User: The target is Co-chaperone DjlA N-terminal domain-containing protein.

Target sequence: MELQQLKSLLDILMAAAAIDGHTALEERKVIQDYLEEMGLIDADQRTELESHRWSFDPEFFHLEAAVKGLGRLGSEERVKVIKLLERVEEADGVIDIQEADFIQRVASKLGANPDEIEALTVEIIEMAPPPLPKH

Starting minibinder: SNLKFRKTFNSYEELKKYAEEQGFEVYRIDPYTIDLYYYEEDSTIRLTWLYRDGKWRIRYIYFYNYDN

Co-folded model of the target and the binder:
Amino acid sequence: MELQQLKSLLDILMAAAAIDGHTALEERKVIQDYLEEMGLIDADQRTELESHRWSFDPEFFHLEAAVKGLGRLGSEERVKVIKLLERVEEADGVIDIQEADFIQRVASKLGANPDEIEALTVEIIEMAPPPLPKH
Amino acid sequence: SNLKFRKTFNSYEELKKYAEEQGFEVYRIDPYTIDLYYYEEDSTIRLTWLYRDGKWRIRYIYFYNYDN
């Protein structure tokens, strides 16, 4: 991935961690380690990505801008991004509705197909009031 | 909503105990499908778990809003 795409990806992942209050520098390093494990980062990109993650401020994060910074992704890259989001948000096996919504919003803005997301995400559905369950 | 939930359970008994401690009503729809209902003043939250790959895994969250 290009450096600018990696900066945007790192921002999305750090924003996901920030939903549950995980904003410490050690936690941001773990996120970059995930990208390295997946072979997404070249050795000459590490230092600039370290500087970038240090300066991240969740209050100035804008999802639309970060998704545009990722640009067009192939199917394999979209699935990798969604898997990374799941890994970041479910580190302790617990998730809330805001975290689940964030993954679905990212997947939607990336143009992920149903086959790419069905096994990896929790689908959030807004409904008209249901009839009460029958006795 | 600030509701937090586990995404997986190893057994129905584990899921049922957890859900009841959190204040959900538990409905086993069929051997592979469980619905949890949480009733709030102006809304209802329904969580659907599916049994697959040896575990109960959350698949759907439904929001039903009564304020309109």

Reply: Every structure and binding effect described here is a computational prediction, not a measurement.

User: The first round is F5L+I61R, in a binder loop and strand 4. With no reliable starting pose, neither has known contacts. Does this sacrifice binding strength?

Reply: Yes, predicted strength drops. The pose remains uncertain, so contacts offer no explanation. The starting design stays the template, the best so far, on which each round builds.

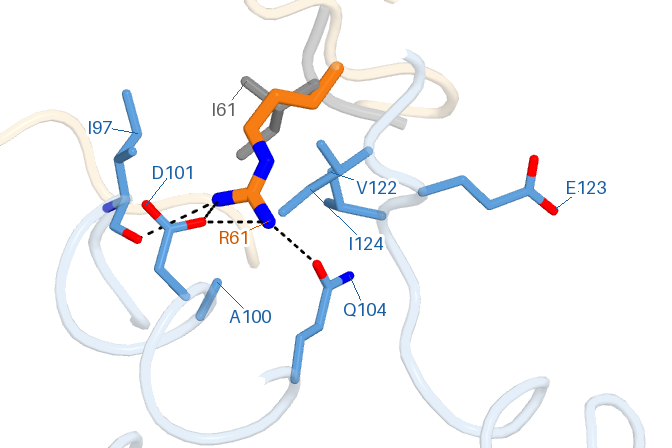
I61R near target I97, V122 and I124, with the old side chain gray, the new one orange and target residues blue. The close-ups each come from a single predicted structure, whose polar contacts are dashed; the text follows the consensus of the predictions, so the two can differ.

User: F63, in strand 4, also has no established contacts. Should I expect F63L to boost binding?

Reply: Yes, a large boost is predicted, and this becomes the template. A pose emerges in which L63 rests against target I124 and forms backbone hydrogen bonds with I125 and M127, pairing strand with strand. Leucine probably fits this hydrophobic spot better than a rigid ring.

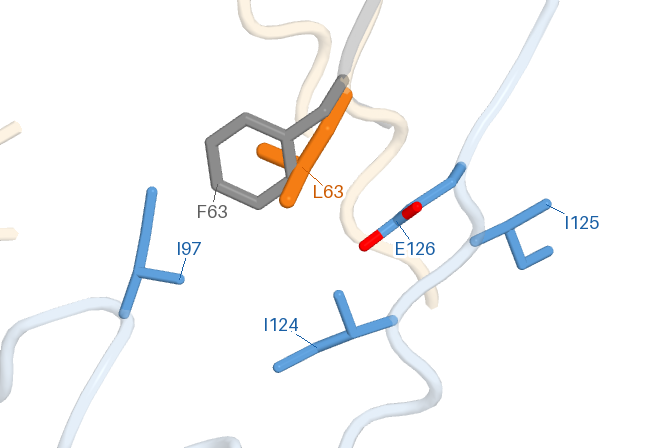
F63L near target I97, I124 and I125.

User: Y37, in strand 2, touches target P133. I61 contacts target I97, V122 and I124, with backbone bonds to E123 and I125. What does Y37H+I61L do to the strength of the complex?

Reply: Nothing notable is predicted, so the template stays. H37 lets go of the target, while L61 keeps everything except V122. Another aliphatic residue seems acceptable at 61, and the ring at 37 dispensable.

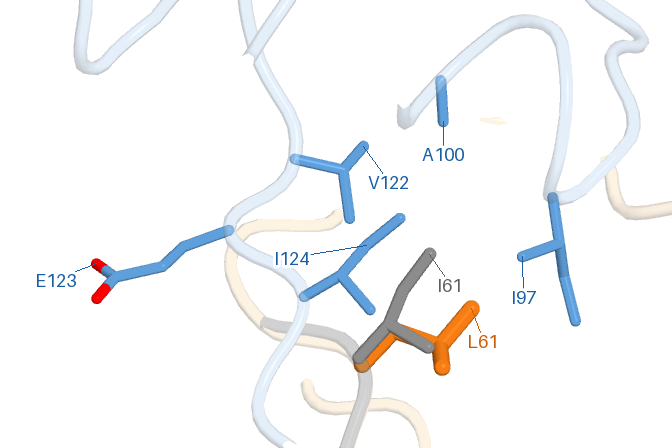
I61L near target I97, V122 and I124.

User: Y27, in strand 1, touches target P133, and L63 sits against target I124. Does Y27L+L63F sacrifice strength?

Reply: Yes, the prediction is weaker. L27 loses P133, though F63 keeps its backbone bonds and reaches both I124 and I97. Either replacement could be responsible, but round two also favored leucine at 63.

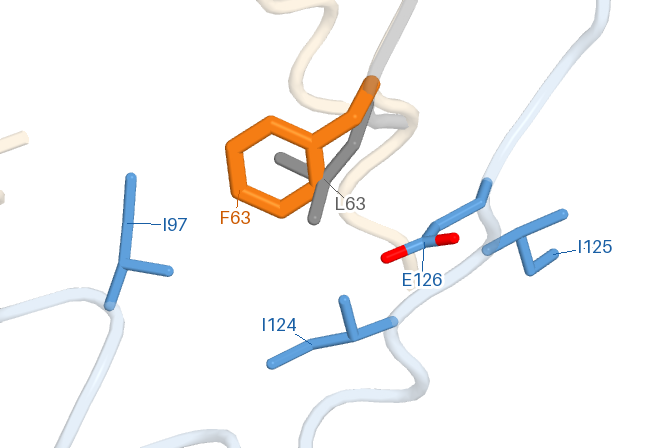
L63F near target I97 and I124.

User: Y39, in strand 2, grazes target L132 and P133. Y64, in strand 4, covers target M127, P129 and P130. Should I expect a boost from Y39F+Y64L?

Reply: No, expect a decline. F39 has no lasting contact, L64 misses P130, and binder F5 loses its packing against target I95 and D96. Aromatic rings stack well on prolines, which may favor Y64, though its effect is not isolated.

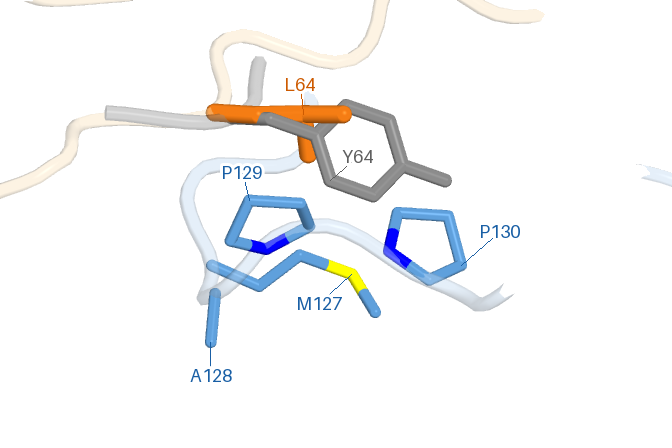
Y64L near target M127, P129 and P130.

User: E25, in strand 1, has no stable contact, and N65, in strand 4, brushes target M127 and P129. What does E25R+N65Q do to the complex?

Reply: It weakens it in the model. R25 just reaches target H135, and Q65 makes the same faint contacts as before. These small differences leave the decline unexplained.

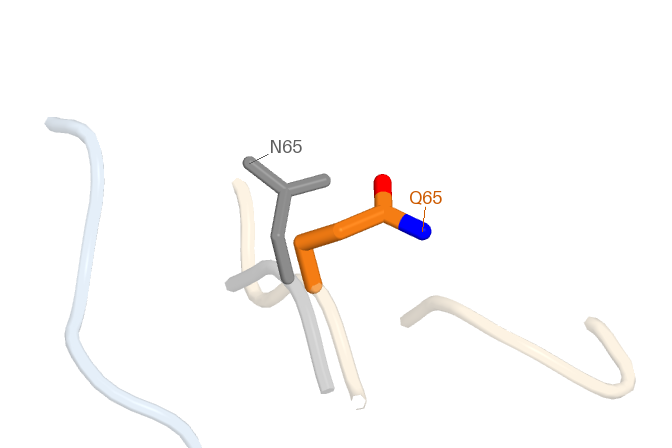
N65Q, with no target residue close enough to be drawn.

User: I61 nestles among target I97, V122 and I124. Does I61S sacrifice strength?

Reply: Yes, predicted strength falls sharply, and there is no longer a dependable pose. Serine is probably too small and polar to cover that hydrophobic patch.

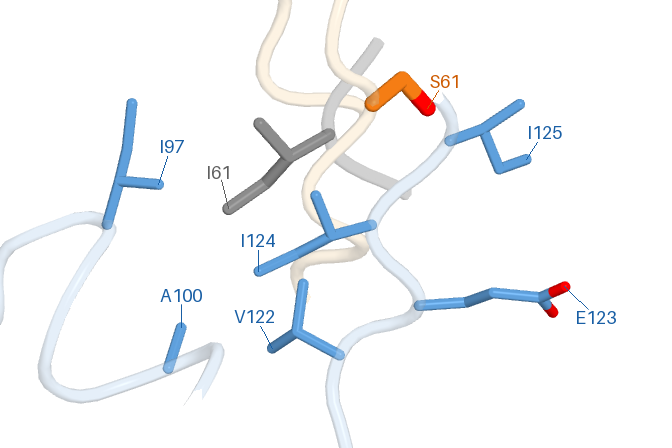
I61S laid onto the template's pose, near target I97, V122 and I124.

User: L63 touches target I124 and bonds to the backbone of I125 and M127. Should I expect L63Y to boost binding?

Reply: No, a decline is expected. Y63 retains the backbone bonds but loses I124. Like phenylalanine, it may be the wrong shape for a spot that suits leucine.

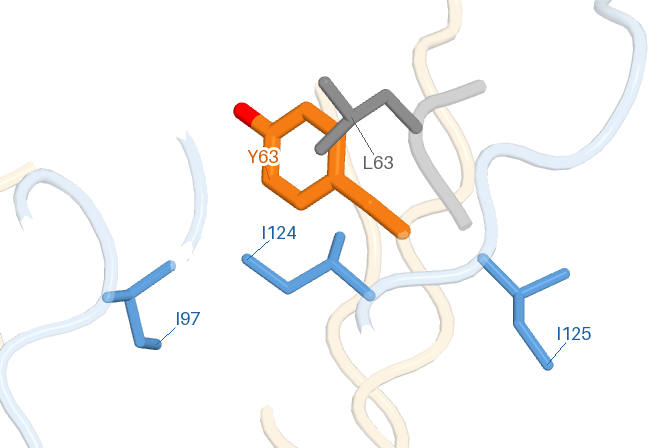
L63Y near target I97, I124 and I125.

User: Back to I61, on the target's I97, V122 and I124 patch. What does I61K do to the complex?

Reply: It greatly weakens the modelled complex, leaving no reliable pose. Lysine has the length serine lacks, but it likely puts a charge where the target needs a hydrophobic partner.

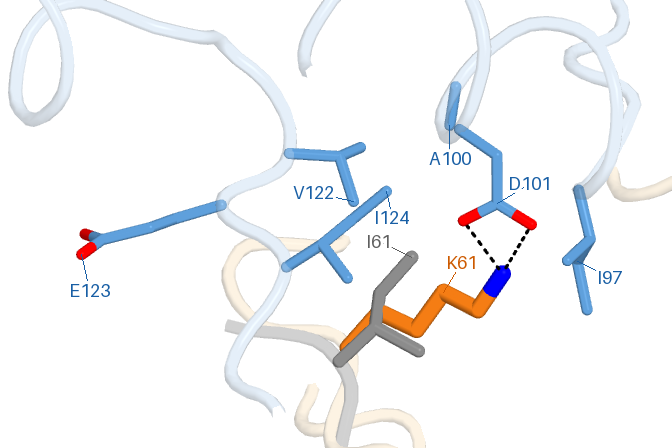
I61K near target I97, V122 and I124.

User: F5 lies against target I95, D96 and I97, with a backbone bond to I95, while L63 touches target I124. Does F5L+L63F sacrifice strength?

Reply: Yes, computed strength is lower and the pose becomes uncertain. Phenylalanine at 63 is again a suspect, although F5L may contribute.

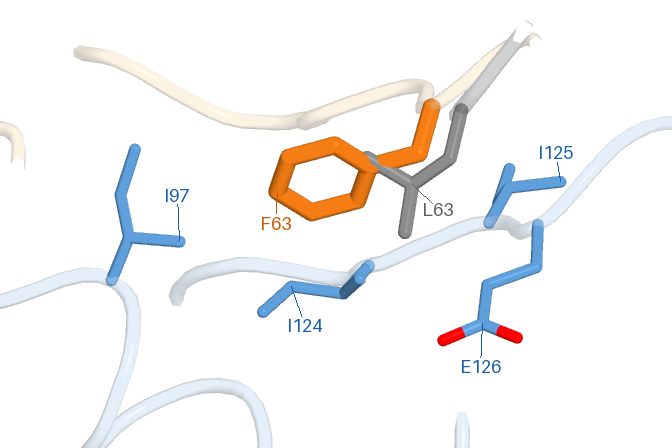
L63F near target I97 and I124.

User: Loop residue K7 forms salt bridges with target E86 and E90, touches I95 and bonds to the backbone of G93. R59, in strand 4, touches target E118 and has a salt bridge and backbone bond with E123. Should I expect K7M+R59K to boost binding?

Reply: Yes, a large boost is predicted, and both replacements enter the template. M7 gives up the salt bridges but lies along target E90, G93, V94 and I95. K59 keeps both links to E123 and adds hydrogen bonds to the backbone of E118 and L120. Hydrophobic coverage at 7 and a well-placed amine at 59 could each help, but their shares cannot be separated.

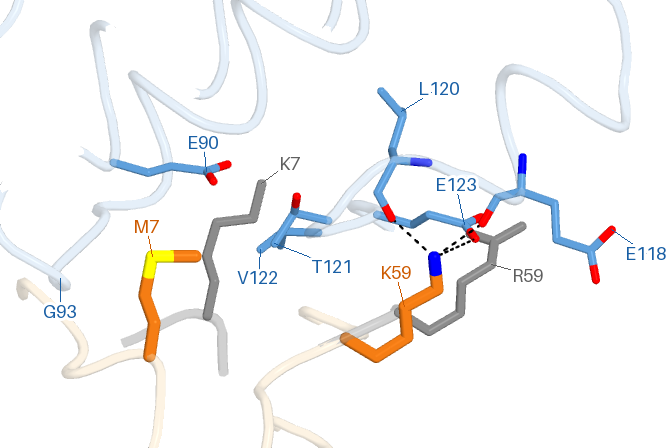
K7M+R59K near target E90, G93, E118, L120 and E123.

User: Loop residue L3 skims target I95, D96 and I97, and K59 bonds to target E118, L120 and E123. What does L3P+K59V do to the complex?

Reply: The model shows it much weaker. P3 skims the same residues, but V59 keeps only the backbone bond to E123. Losing the amine is a plausible cause, uncompensated by new salt bridges from binder R52 and R57, though proline may also strain the loop.

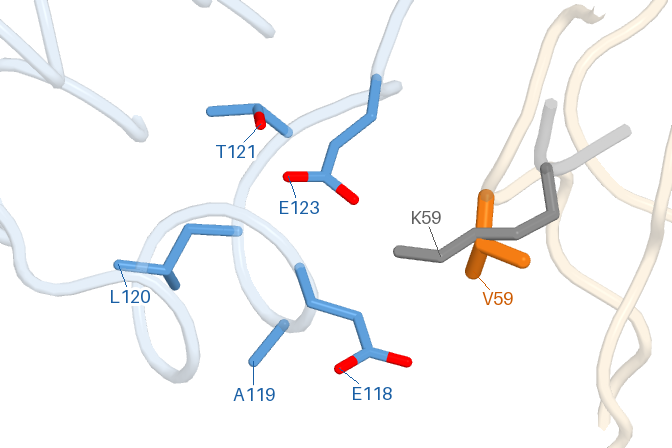
K59V near target E118, L120 and E123.

User: L3 makes only those light contacts, and F5 now rests on target D96 and I97, with its backbone bond to I95. Does L3K+F5L sacrifice strength?

Reply: No, predicted strength is about the same, and the template stays. K3 remains peripheral, and L5 keeps only the backbone bond. Binder N2 gains hydrogen bonds to target D96 and Q98, perhaps offsetting the lost packing.

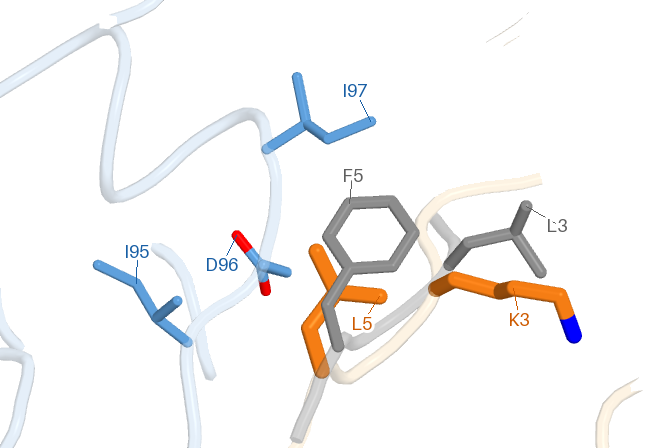
L3K+F5L near target I95, D96 and I97.

User: Loop residue K4 forms salt bridges with target D20 and D96, and Y39 now touches target K134. Should I expect K4L+Y39F to boost binding?

Reply: No, expect a steep decline, with no trustworthy pose. Leucine cannot pair with the two aspartates, which is a likely cause, but Y39F also appeared in an earlier decline.

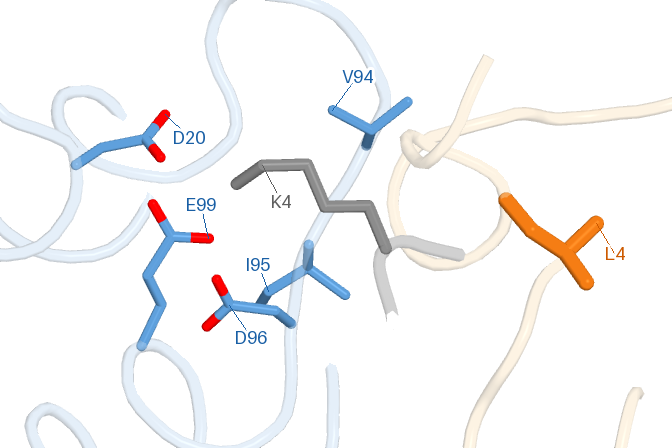
K4L laid onto the template's pose, near target D20 and D96.

User: L3 and F5 both face the target's I95 to I97 stretch, L3 only loosely. What does L3Q+F5K do to the complex?

Reply: It is predicted to weaken it severely, and no clear pose survives. Position 3 accepted lysine earlier, so the charge at 5, beside two target isoleucines, is the likelier problem.

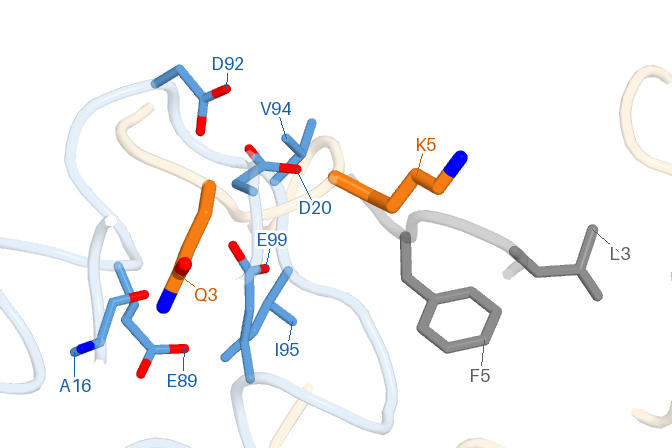
L3Q+F5K laid onto the template's pose, near target D20, V94 and I95.

User: F5 contacts target D96 and I97, while K59 bonds to target E118, L120 and E123. Does F5I+K59R sacrifice strength?

Reply: Yes, modelled strength declines. Binder I5 shifts its packing to target I95, and R59 keeps the salt bridge but lacks the L120 bond. Either difference could matter.

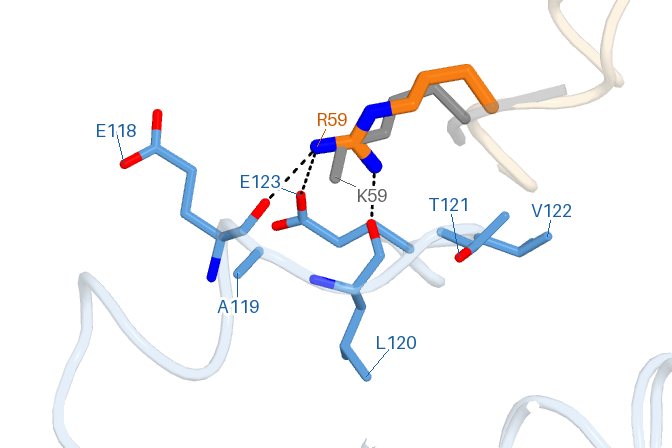
K59R near target E118, L120 and E123.

User: T44 and W49, both in strand 3, have no consistent target contact. Should I expect T44I+W49Y to boost binding?

Reply: Yes, a boost is predicted, making this the template. I44 grazes target P130 and Y49 stays off the interface, while binder Y66 gains a hydrogen bond to the P130 backbone and I61 loses target I97. The benefit may be indirect, through how the binder's sheet sits, and neither replacement can be credited alone.

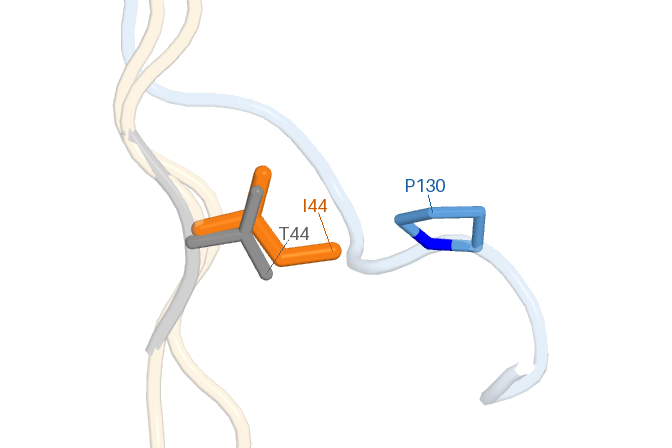
T44I near target P130.

User: I61 now touches target V122 and keeps its backbone bonds to E123 and I125. What does I61R do to the complex?

Reply: It weakens it greatly in the prediction, and the pose becomes unreliable. As with serine and lysine, a polar side chain appears ill-suited to this hydrophobic site.

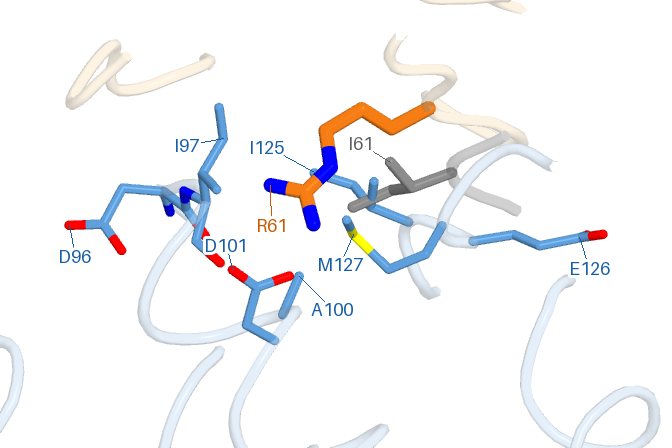
I61R near target D96, I97 and I125.

User: F5 still rests on target D96 and I97, and S43, in strand 3, makes no regular contact. Does F5I+S43G sacrifice strength?

Reply: Yes, a large loss is predicted. Binder I5 again shifts to target I95, G43 makes no steady contact, and binder Y66 loses its bond to target P130. Isoleucine may fit position 5 poorly, and glycine may loosen the strand, but the contacts do not settle which matters more.

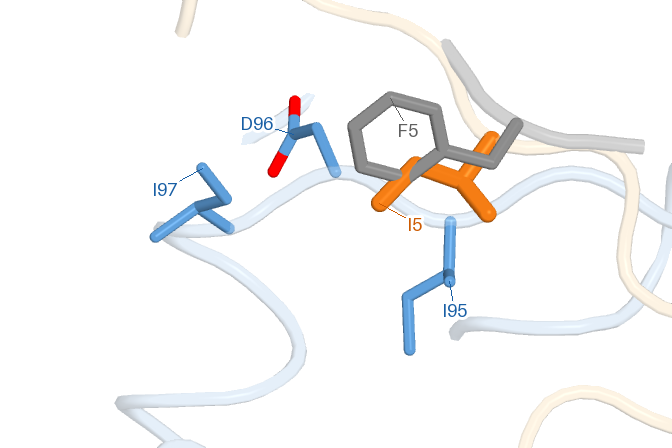
F5I near target I95, D96 and I97.

User: Which design is best overall?

Reply: The template from round seventeen, carrying K7M+T44I+W49Y+R59K+F63L. It is predicted to bind far better than the start, with a confidently modelled interface.

Final sequence: SNLKFRMTFNSYEELKKYAEEQGFEVYRIDPYTIDLYYYEEDSIIRLTYLYRDGKWRIKYIYLYNYDN

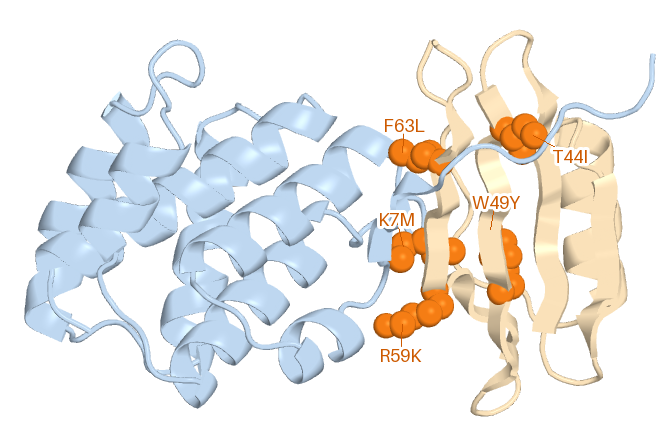
The whole final complex, with the target pale blue, the binder pale orange and side chains that differ from the start as orange spheres.

User: What does this target want from a binder?

Reply: The predictions favor a binder strand paired with the target backbone from E123 to M127, with aliphatic side chains at 61 and 63 facing the target's I97, V122 and I124 patch. These have the clearest support: isoleucine or perhaps leucine at 61, and leucine at 63. Binder Y60, Y62, Y64 and Y66 cover the target from E123 through its proline-rich tail.

Paired replacements suggest, less firmly, lysine at 59 for target E123 and the E118 and L120 backbone, and lysine at 4 for target D20 and D96. They also favor phenylalanine or possibly leucine at 5 and methionine at 7, along the target's G93 to I97 stretch.

The models disfavor small polar or positively charged residues at 61 and aromatic rings at 63. More tentatively, avoid lysine or isoleucine at 5, and avoid removing the positive charge at 4 or 59.